User: The target is a pentatricopeptide repeat-containing protein from Solanum, possibly just one domain of it.

Target sequence: MEVESLKLFEQFQEIGLKPDKLTFPIVLKICGHCLMIGTGGSLHLMAVKSGFSSDLHVNNTLLRMYARFGLIRFARQLFDEMLERDIVSWSSMMAAYVHWSDT

Starting minibinder: MSERERELVEEFLRETLRLYLEAKELGASEEAFYRALDEMDRIVEQSGLDPVEVAQAFAEAFQRFVEELEEEAQ

Predicted complex (target, then binder):
């Protein structure tokens, strides 16, 4: 009975509410903390297909999600491809390197 | 995680979702919502509680929010 974040988004869409730049971060954070790697990747693709691949908050959440998974190369690739970066983007990458280098 | 700790975690997500609705439906600033999202990370990482249990409590509260929206749409 684990979290199924993709199903939550599908249910959200079925009632006529479209996922938006505010709701993706909620579900992505849940996936990241629960280490749901497959679901997180599917949500990343869904965010891209939904037109949110250049939204700074969505990207920062994806960055932190991949970092939580330990997929540092994916996190770095996303960081390098982001059109905008802010202090959260930079600090999230630095924290990811520190965390996983100390393990 | 105690039942009281779970209730507090779920209440925090409900407050976060209230801020979402204020931004989306009332034109309020998104800034408070994004700050609440950052605090979710701190709660999972720094509360001293099991991170997976905290995230599952967040997921359950989010699922309830979606269910409530479904009821209102009918």
């Amino acid at each position: 009975m684990e979290v199924e974040s993709l199903k939550l988004f599908e249910q959200f869409q079925e009632i006529g509410l479209k996922p938006d730049k505010l709701t993706f971060p909620i579900v992505l954070k849940i996936c990241g903390h629960c280490l749901m790697i497959g679901t997180g990747g599917s949500l990343h693709l869904m965010a891209v297909k939904s037109g949110f691949s250049s939204d700074l908050h969505v990207n920062n959440t994806l960055l932190r999600m991949y970092a939580r998974f330990g997929l540092i190369r994916f996190a770095r690739q996303l960081f390098d491809e982001m059109l905008e970066r802010d202090i959260v983007s930079w600090s999230s990458m630095m924290a990811a390197y520190v965390h996983w280098s100390d393990t | 995680m105690s039942e009281r700790e779970r209730e507090l975690v779920e209440e925090f997500l409900r407050e976060t979702l209230r801020l979402y609705l204020e931004a989306k439906e009332l034109g309020a600033s998104e800034e408070a919502f994004y700050r609440a999202l950052d605090e979710m990370d701190r709660i999972v990482e720094q509360s001293g509680l099991d991170p997976v249990e905290v995230a599952q409590a967040f997921a359950e509260a989010f699922q309830r929010f979606v269910e409530e929206l479904e009821e209102e749409a009918q």

Every structure and outcome here comes from computation, with no experiment behind it.

Is a variant with the binder mutations Y20->W, Y34->S, A59->L and Q63->L an upgrade?

Expert: No, it is a large predicted downgrade. In the starting design, Y20 rests against target L22 and T23, Y34 against L22 and H57, A59 against V3 and I30, and Q63 against L8. The variant has no reliable placement on the target, and with four contacts altered together, no single mutation can be blamed.

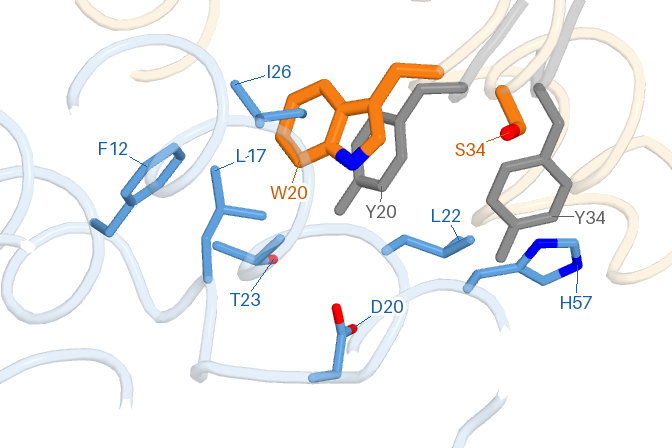
Y20->W and Y34->S near target L22, T23 and H57, with old side chains gray, new ones orange and target residues blue. The close-ups each come from a single predicted structure, whose polar contacts are dashed; the text goes by what most predictions agree on, which may be fewer bonds.

User: Does D41->G undermine what the starting design does well?

Expert: Yes, the predictions say it undermines it badly. D41, in the binder's second helix, forms salt bridges with target K29, R64 and R68 and a hydrogen bond to H33. With glycine, no dependable complex emerges. The carboxylate probably anchors the binder at this positive patch, and glycine may also loosen the helix.

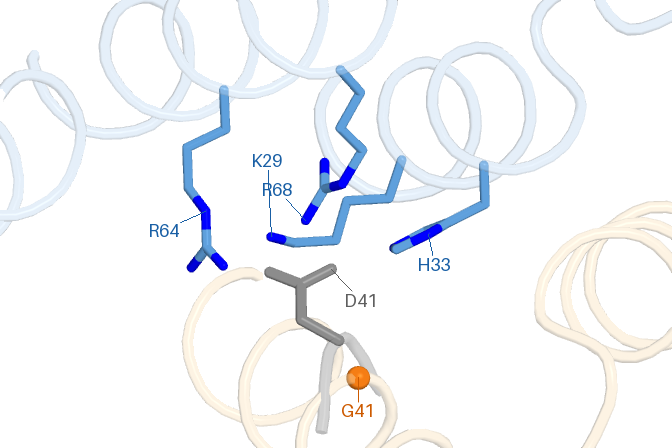
D41->G, overlaid on the earlier pose, with target K29, H33, R64 and R68.

User: Does Y20->F reduce the binder's predicted hold?

Expert: Yes, sharply. Phenylalanine keeps the ring that lies against target L22 and T23 and removes only the hydroxyl, yet the binder's position becomes uncertain. This suggests the hydroxyl matters, though the starting contacts do not show why.

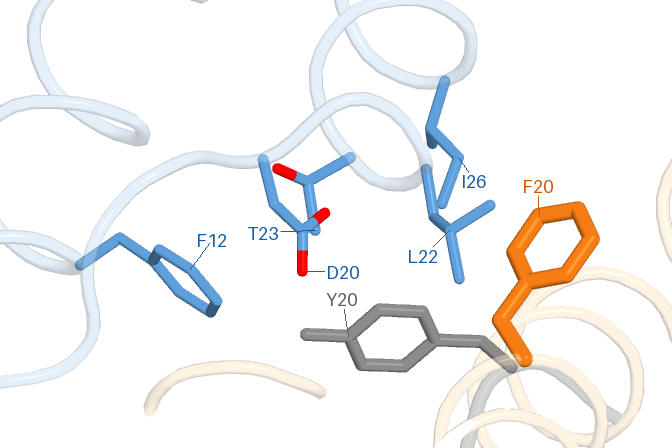
Y20->F, overlaid on the earlier pose, near target D20, L22 and T23.

User: Should Y34->Q be avoided?

Expert: Yes, predicted binding drops steeply. Y34 spreads its ring against target L22 and H57, and with glutamine the model finds no convincing arrangement. A flexible polar side chain is probably a poor substitute for that broad, flat surface.

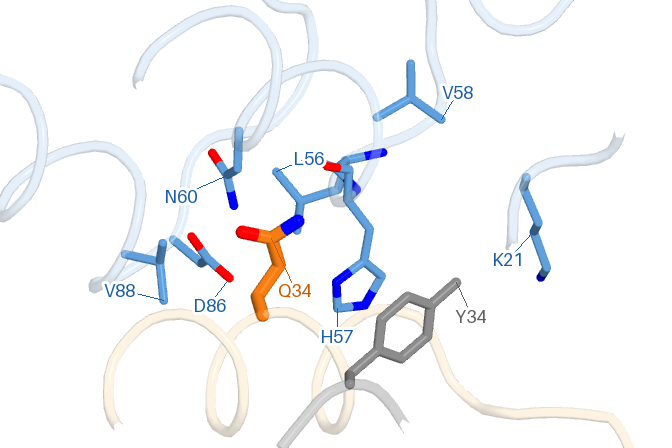
Y34->Q, overlaid on the earlier pose, near target K21, L56 and H57.

User: Give me a call on D38->S with L69->V: keep, cut or indifferent?

Expert: Cut; predicted binding worsens. Binder D38 only grazes target R64, while L69, in the third helix, meets target L17. The variant's placement is unreliable. Either removing an acid near the positive patch or shortening a hydrophobic contact could be responsible.

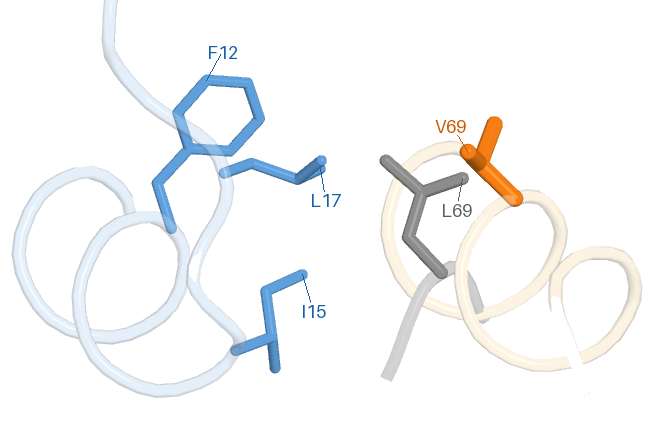
L69->V near target F12, I15 and L17.

User: Is predicted binding worse or better with Q46->D and Q56->L?

Expert: Better, making this the best design so far. Position 46 has no lasting contact with the target before or after. Binder Q56 skims target E2, V3 and C34, whereas leucine settles against C34, although binder V66 loses target Q11. The added nonpolar contact may help, but the two mutations cannot be separated.

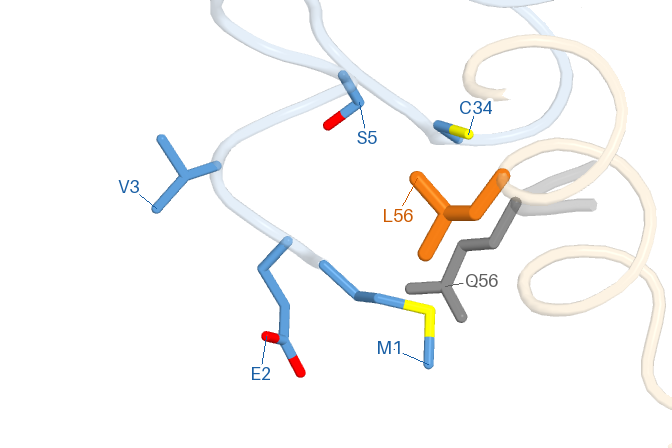
Q56->L near target E2, V3 and C34.

User: Is F58->W an upgrade?

Expert: No, more of a sidegrade in the predictions, and it is not carried forward. Tryptophan makes solid contact with target I30, which phenylalanine only brushes, and binder M40 gains target K29. However, binder E30 loses its salt bridge to K21, and E45 leaves H33. The gains and losses appear to cancel.

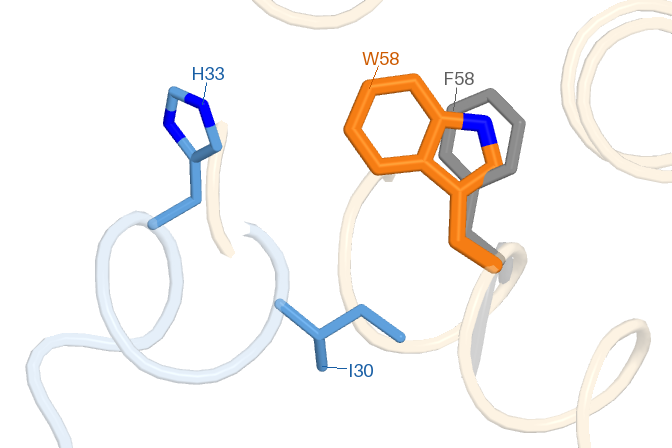
F58->W beside target I30 and H33.

User: Does A23->V undermine the best design so far?

Expert: No, it is predicted to build on it, and it is kept. In the first helix, valine reaches target L22, which alanine hardly meets. The binder also shifts: its Y20 gains target L17 and its P51 gains C34 and L35, while its E45, L56 and A59 lose H33, C34 and I30 respectively. The benefit may come from this reseating as much as from the extra methyl groups.

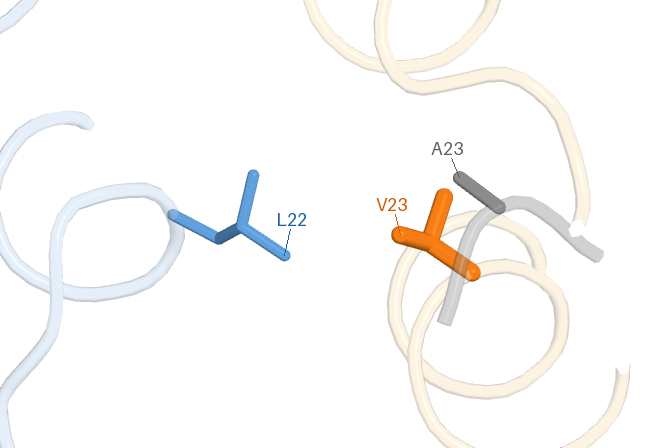
A23->V beside target L22.

User: Does V54->K reduce the predicted hold?

Expert: No, the modelled hold becomes firmer, and this is now the best design so far. Binder V54 touches target C34, while the longer lysine lies along H33. The binder moves again, bringing its M1 onto target C34 and M36 and its V9 onto C34. Its Y20 gives up T23, and V23 and K24 give up L22. No new salt bridge appears, so the gain probably reflects the new fit more than the charge.

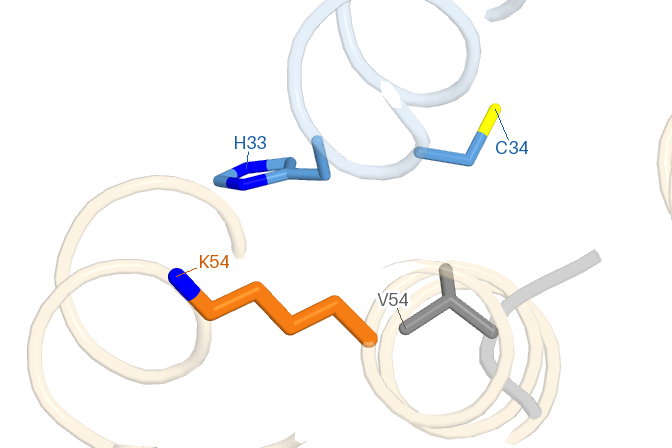
V54->K beside target H33 and C34.

User: Should V44->F be avoided?

Expert: Yes, predicted binding falls a long way. Valine sits snugly against target H33, but phenylalanine scarcely reaches it despite being larger. New contacts from binder E10 to target M36, R18 to I15 and E30 to L22 do not compensate, and binder M1 loses C34. The ring is probably too bulky for this spot.

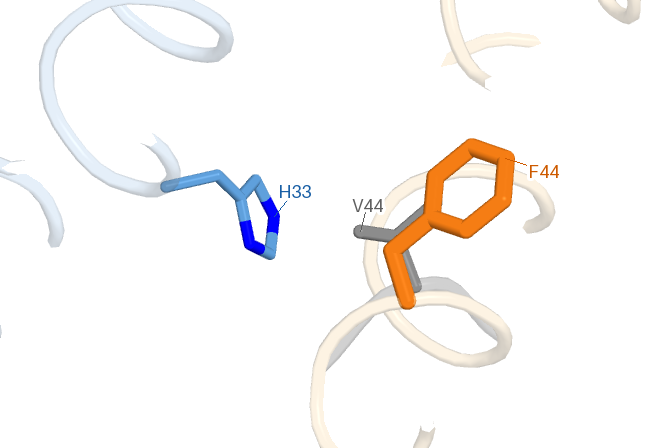
V44->F beside target H33.

User: Keep, cut or indifferent on F62->L?

Expert: Cut; computed binding worsens. Binder F62 reaches from the third helix to target I26, while leucine makes no stable contact with the target. The second helix picks up contacts with target K21, L22 and I26, but they do not make up for it. Being hydrophobic seems insufficient here without the ring's reach.

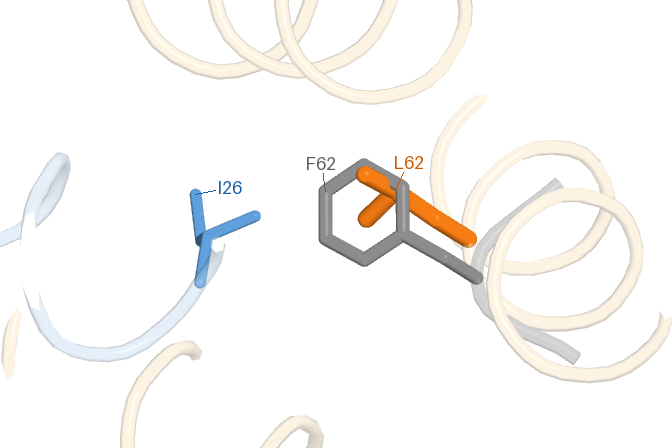
F62->L beside target I26.

User: Is predicted binding worse or better with L21->P?

Expert: Much worse. Binder L21 leans on target L17, and the proline variant has no trustworthy pose. Proline lacks the backbone hydrogen that a helix needs for its hydrogen bonding, so it probably distorts the first helix as well as removing a hydrophobic contact.

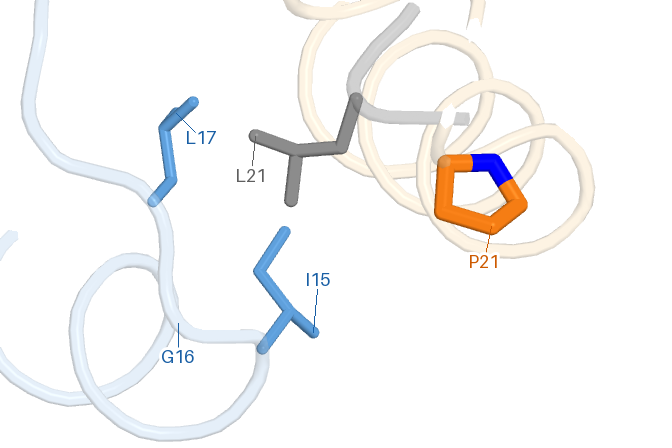
L21->P, overlaid on the earlier pose, near target I15, G16 and L17.

User: Is K24->Y an upgrade?

Expert: No, a predicted downgrade. Binder K24 forms a salt bridge with target D20, whereas tyrosine finds no steady partner. Binder Y20 also loses touch with D20, although the second helix gains contacts around target L22 and I26. This acidic loop residue appears to favor a positive charge opposite it.

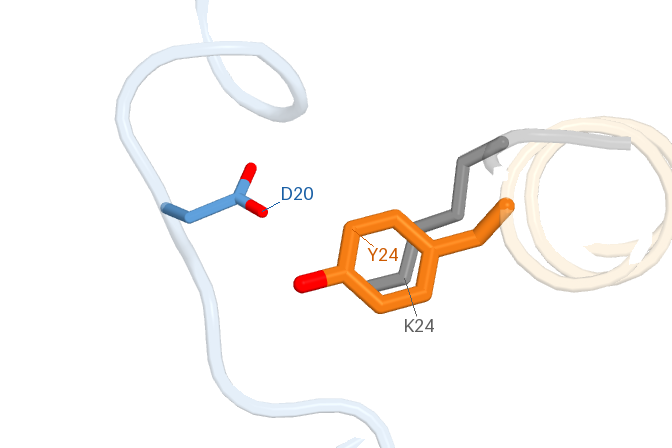
K24->Y beside target D20.

User: Do V9->I, E10->Y, L56->Q and V66->A together undermine the best design so far?

Expert: No, they build on it in the predictions, and all four are carried forward. I9 keeps valine's contacts with target C34 and M36. E10 only skims the target, while Y10 lies against K7, M36 and T39 and hydrogen-bonds to T39. Positions 56 and 66 have no steady target contact before or after. Binder R14 also gains a hydrogen bond to target Q11, R18 meets I15 and F58 meets H33, while M1 loses C34. Tyrosine is a plausible contributor, but its effect is not isolated.

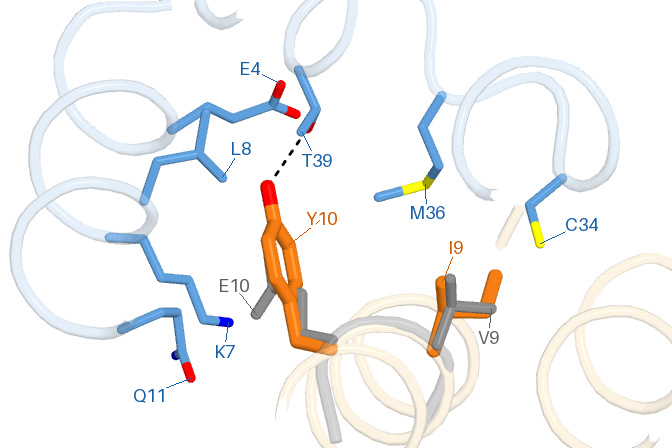
E10->Y and V9->I near target K7, C34, M36 and T39.

User: Do I9->G, E30->F, F33->L and Y34->Q reduce the predicted hold?

Expert: Yes, severely, and the binder's placement becomes uncertain. The mutations disturb I9's contacts with target C34 and M36, E30's salt bridge to K21, F33's contacts with L22 and I26, and Y34's with L22 and H57. Y34->Q is damaging alone in the starting design, so this result says little about the other three.

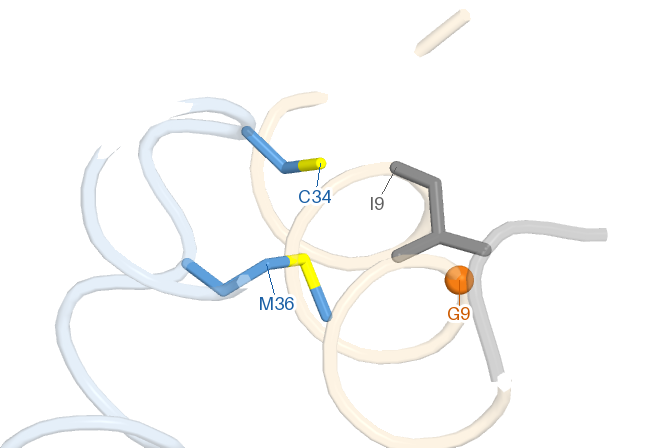
I9->G, overlaid on the earlier pose, near target C34 and M36.

User: Should the combination of R14->N, L17->Y, V44->A and F58->L be avoided?

Expert: Yes, predicted binding drops. Asparagine loses R14's hydrogen bond to target Q11 and its contact with I15. Binder L17 nestles among target F12, I15, L17 and V27; tyrosine keeps the first two and trades the others for T23. A44 still touches target H33, while L58 keeps I30 and H33 but loses K29. Binder D38's salt bridge to K29 also disappears. Any of these losses could contribute.

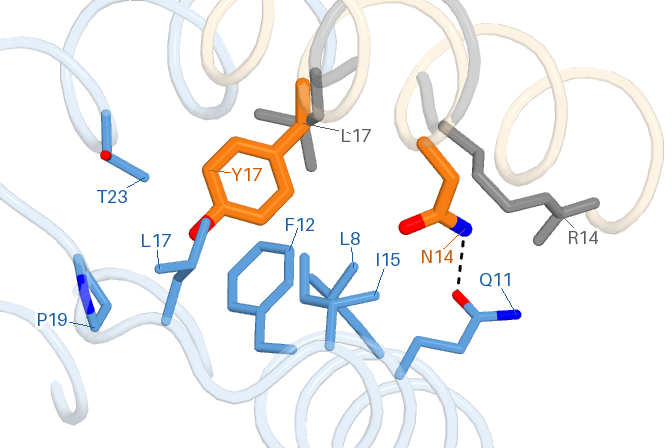
L17->Y and R14->N near target Q11, F12, I15, L17 and T23.

User: What is your call on L17->V with Y34->W?

Expert: Cut; modelled binding worsens. Valine retains only target F12 out of leucine's four partners, and binder R14 and R18 both lose target I15. Tryptophan keeps target L22 and H57 and adds P25. The poorly filled hydrophobic patch at position 17 seems the likelier cause, though tryptophan is not tested alone.

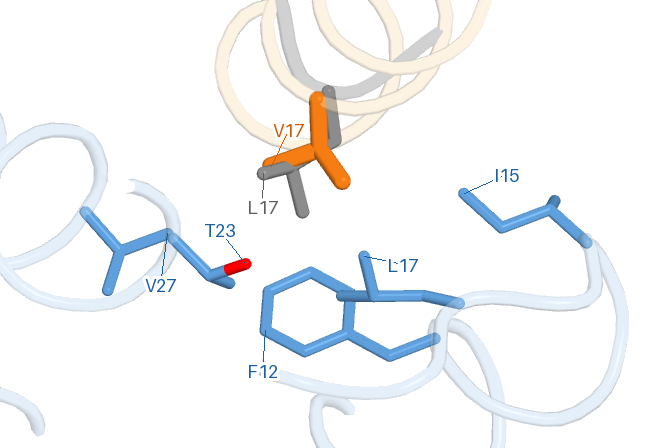
L17->V near target F12, I15, L17 and V27.

User: Is predicted binding worse or better with D38->G?

Expert: Far worse. In the best design so far, binder D38 forms a salt bridge with target K29, and with glycine no credible pose remains. Together with the earlier serine variant, this suggests the acid matters, although glycine may also destabilize the helix.

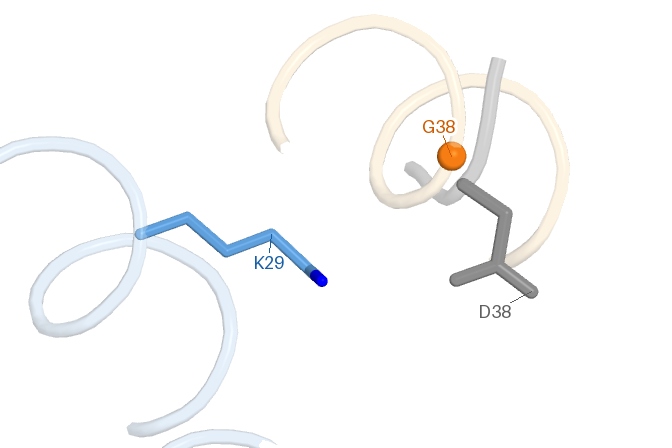
D38->G, overlaid on the earlier pose, beside target K29.

User: Is E45->K an upgrade?

Expert: No, a large predicted downgrade. Binder E45 forms salt bridges with target R64 and R68, and the lysine variant cannot be placed with confidence. Reversing the charge probably turns attraction to both arginines into repulsion.

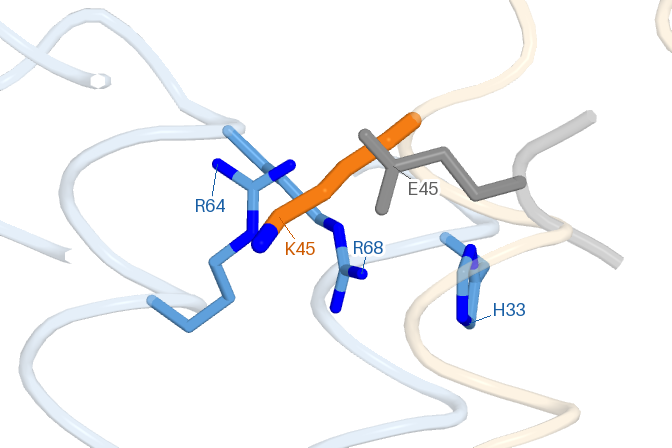
E45->K, overlaid on the earlier pose, near target H33, R64 and R68.

User: Which design comes out best overall?

Expert: The one carrying V9->I, E10->Y, A23->V, Q46->D, V54->K and V66->A, with position 56 back to its original glutamine. It is predicted to bind far better than the starting design, and its interface is modelled with confidence.

Final sequence: MSERERELIYEFLRETLRLYLEVKELGASEEAFYRALDEMDRIVEDSGLDPVEKAQAFAEAFQRFAEELEEEAQ

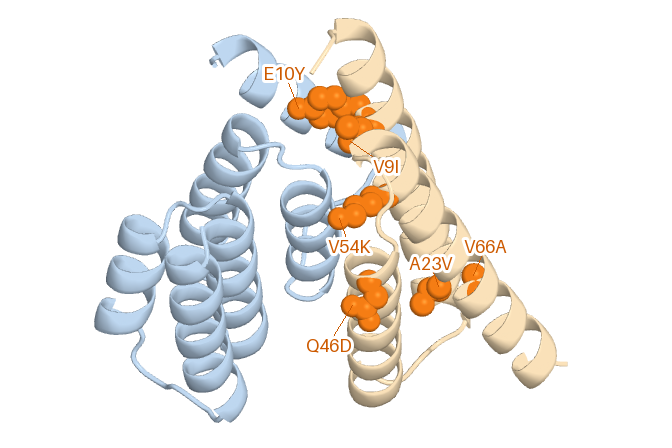
The whole final complex, with the target pale blue, the binder pale orange and side chains that differ from the start as orange spheres.

User: What does this target want from a binder?

Expert: The predictions favor complementary charges around a hydrophobic center. Binder D38, D41 and E45 supply acids to the positive patch of target K29, R64 and R68. At the target's loop, binder K24 pairs with D20 and E30 with K21.

Between these sites, the models favor leucines at binder positions 17 and 21, against target I15 and L17. Aromatic rings cover the nonpolar surface: Y20, F33 and Y34 around target L22, and F58 and F62 at I30 and I26. Y20 appears to need its hydroxyl, which hydrogen-bonds to target D20 in the final model. Target H33 seems to suit a compact residue at binder position 44, with K54 alongside. I9 and Y10 extend the interface over target C34, M36 and T39, though their evidence comes from combined mutations.

The predictions argue against removing or reversing the acids, replacing K24 with tyrosine, putting proline in the first helix, giving up the ring at 34 or 62, and crowding position 44. Extra bulk appears to help only where it fits without costing contacts elsewhere.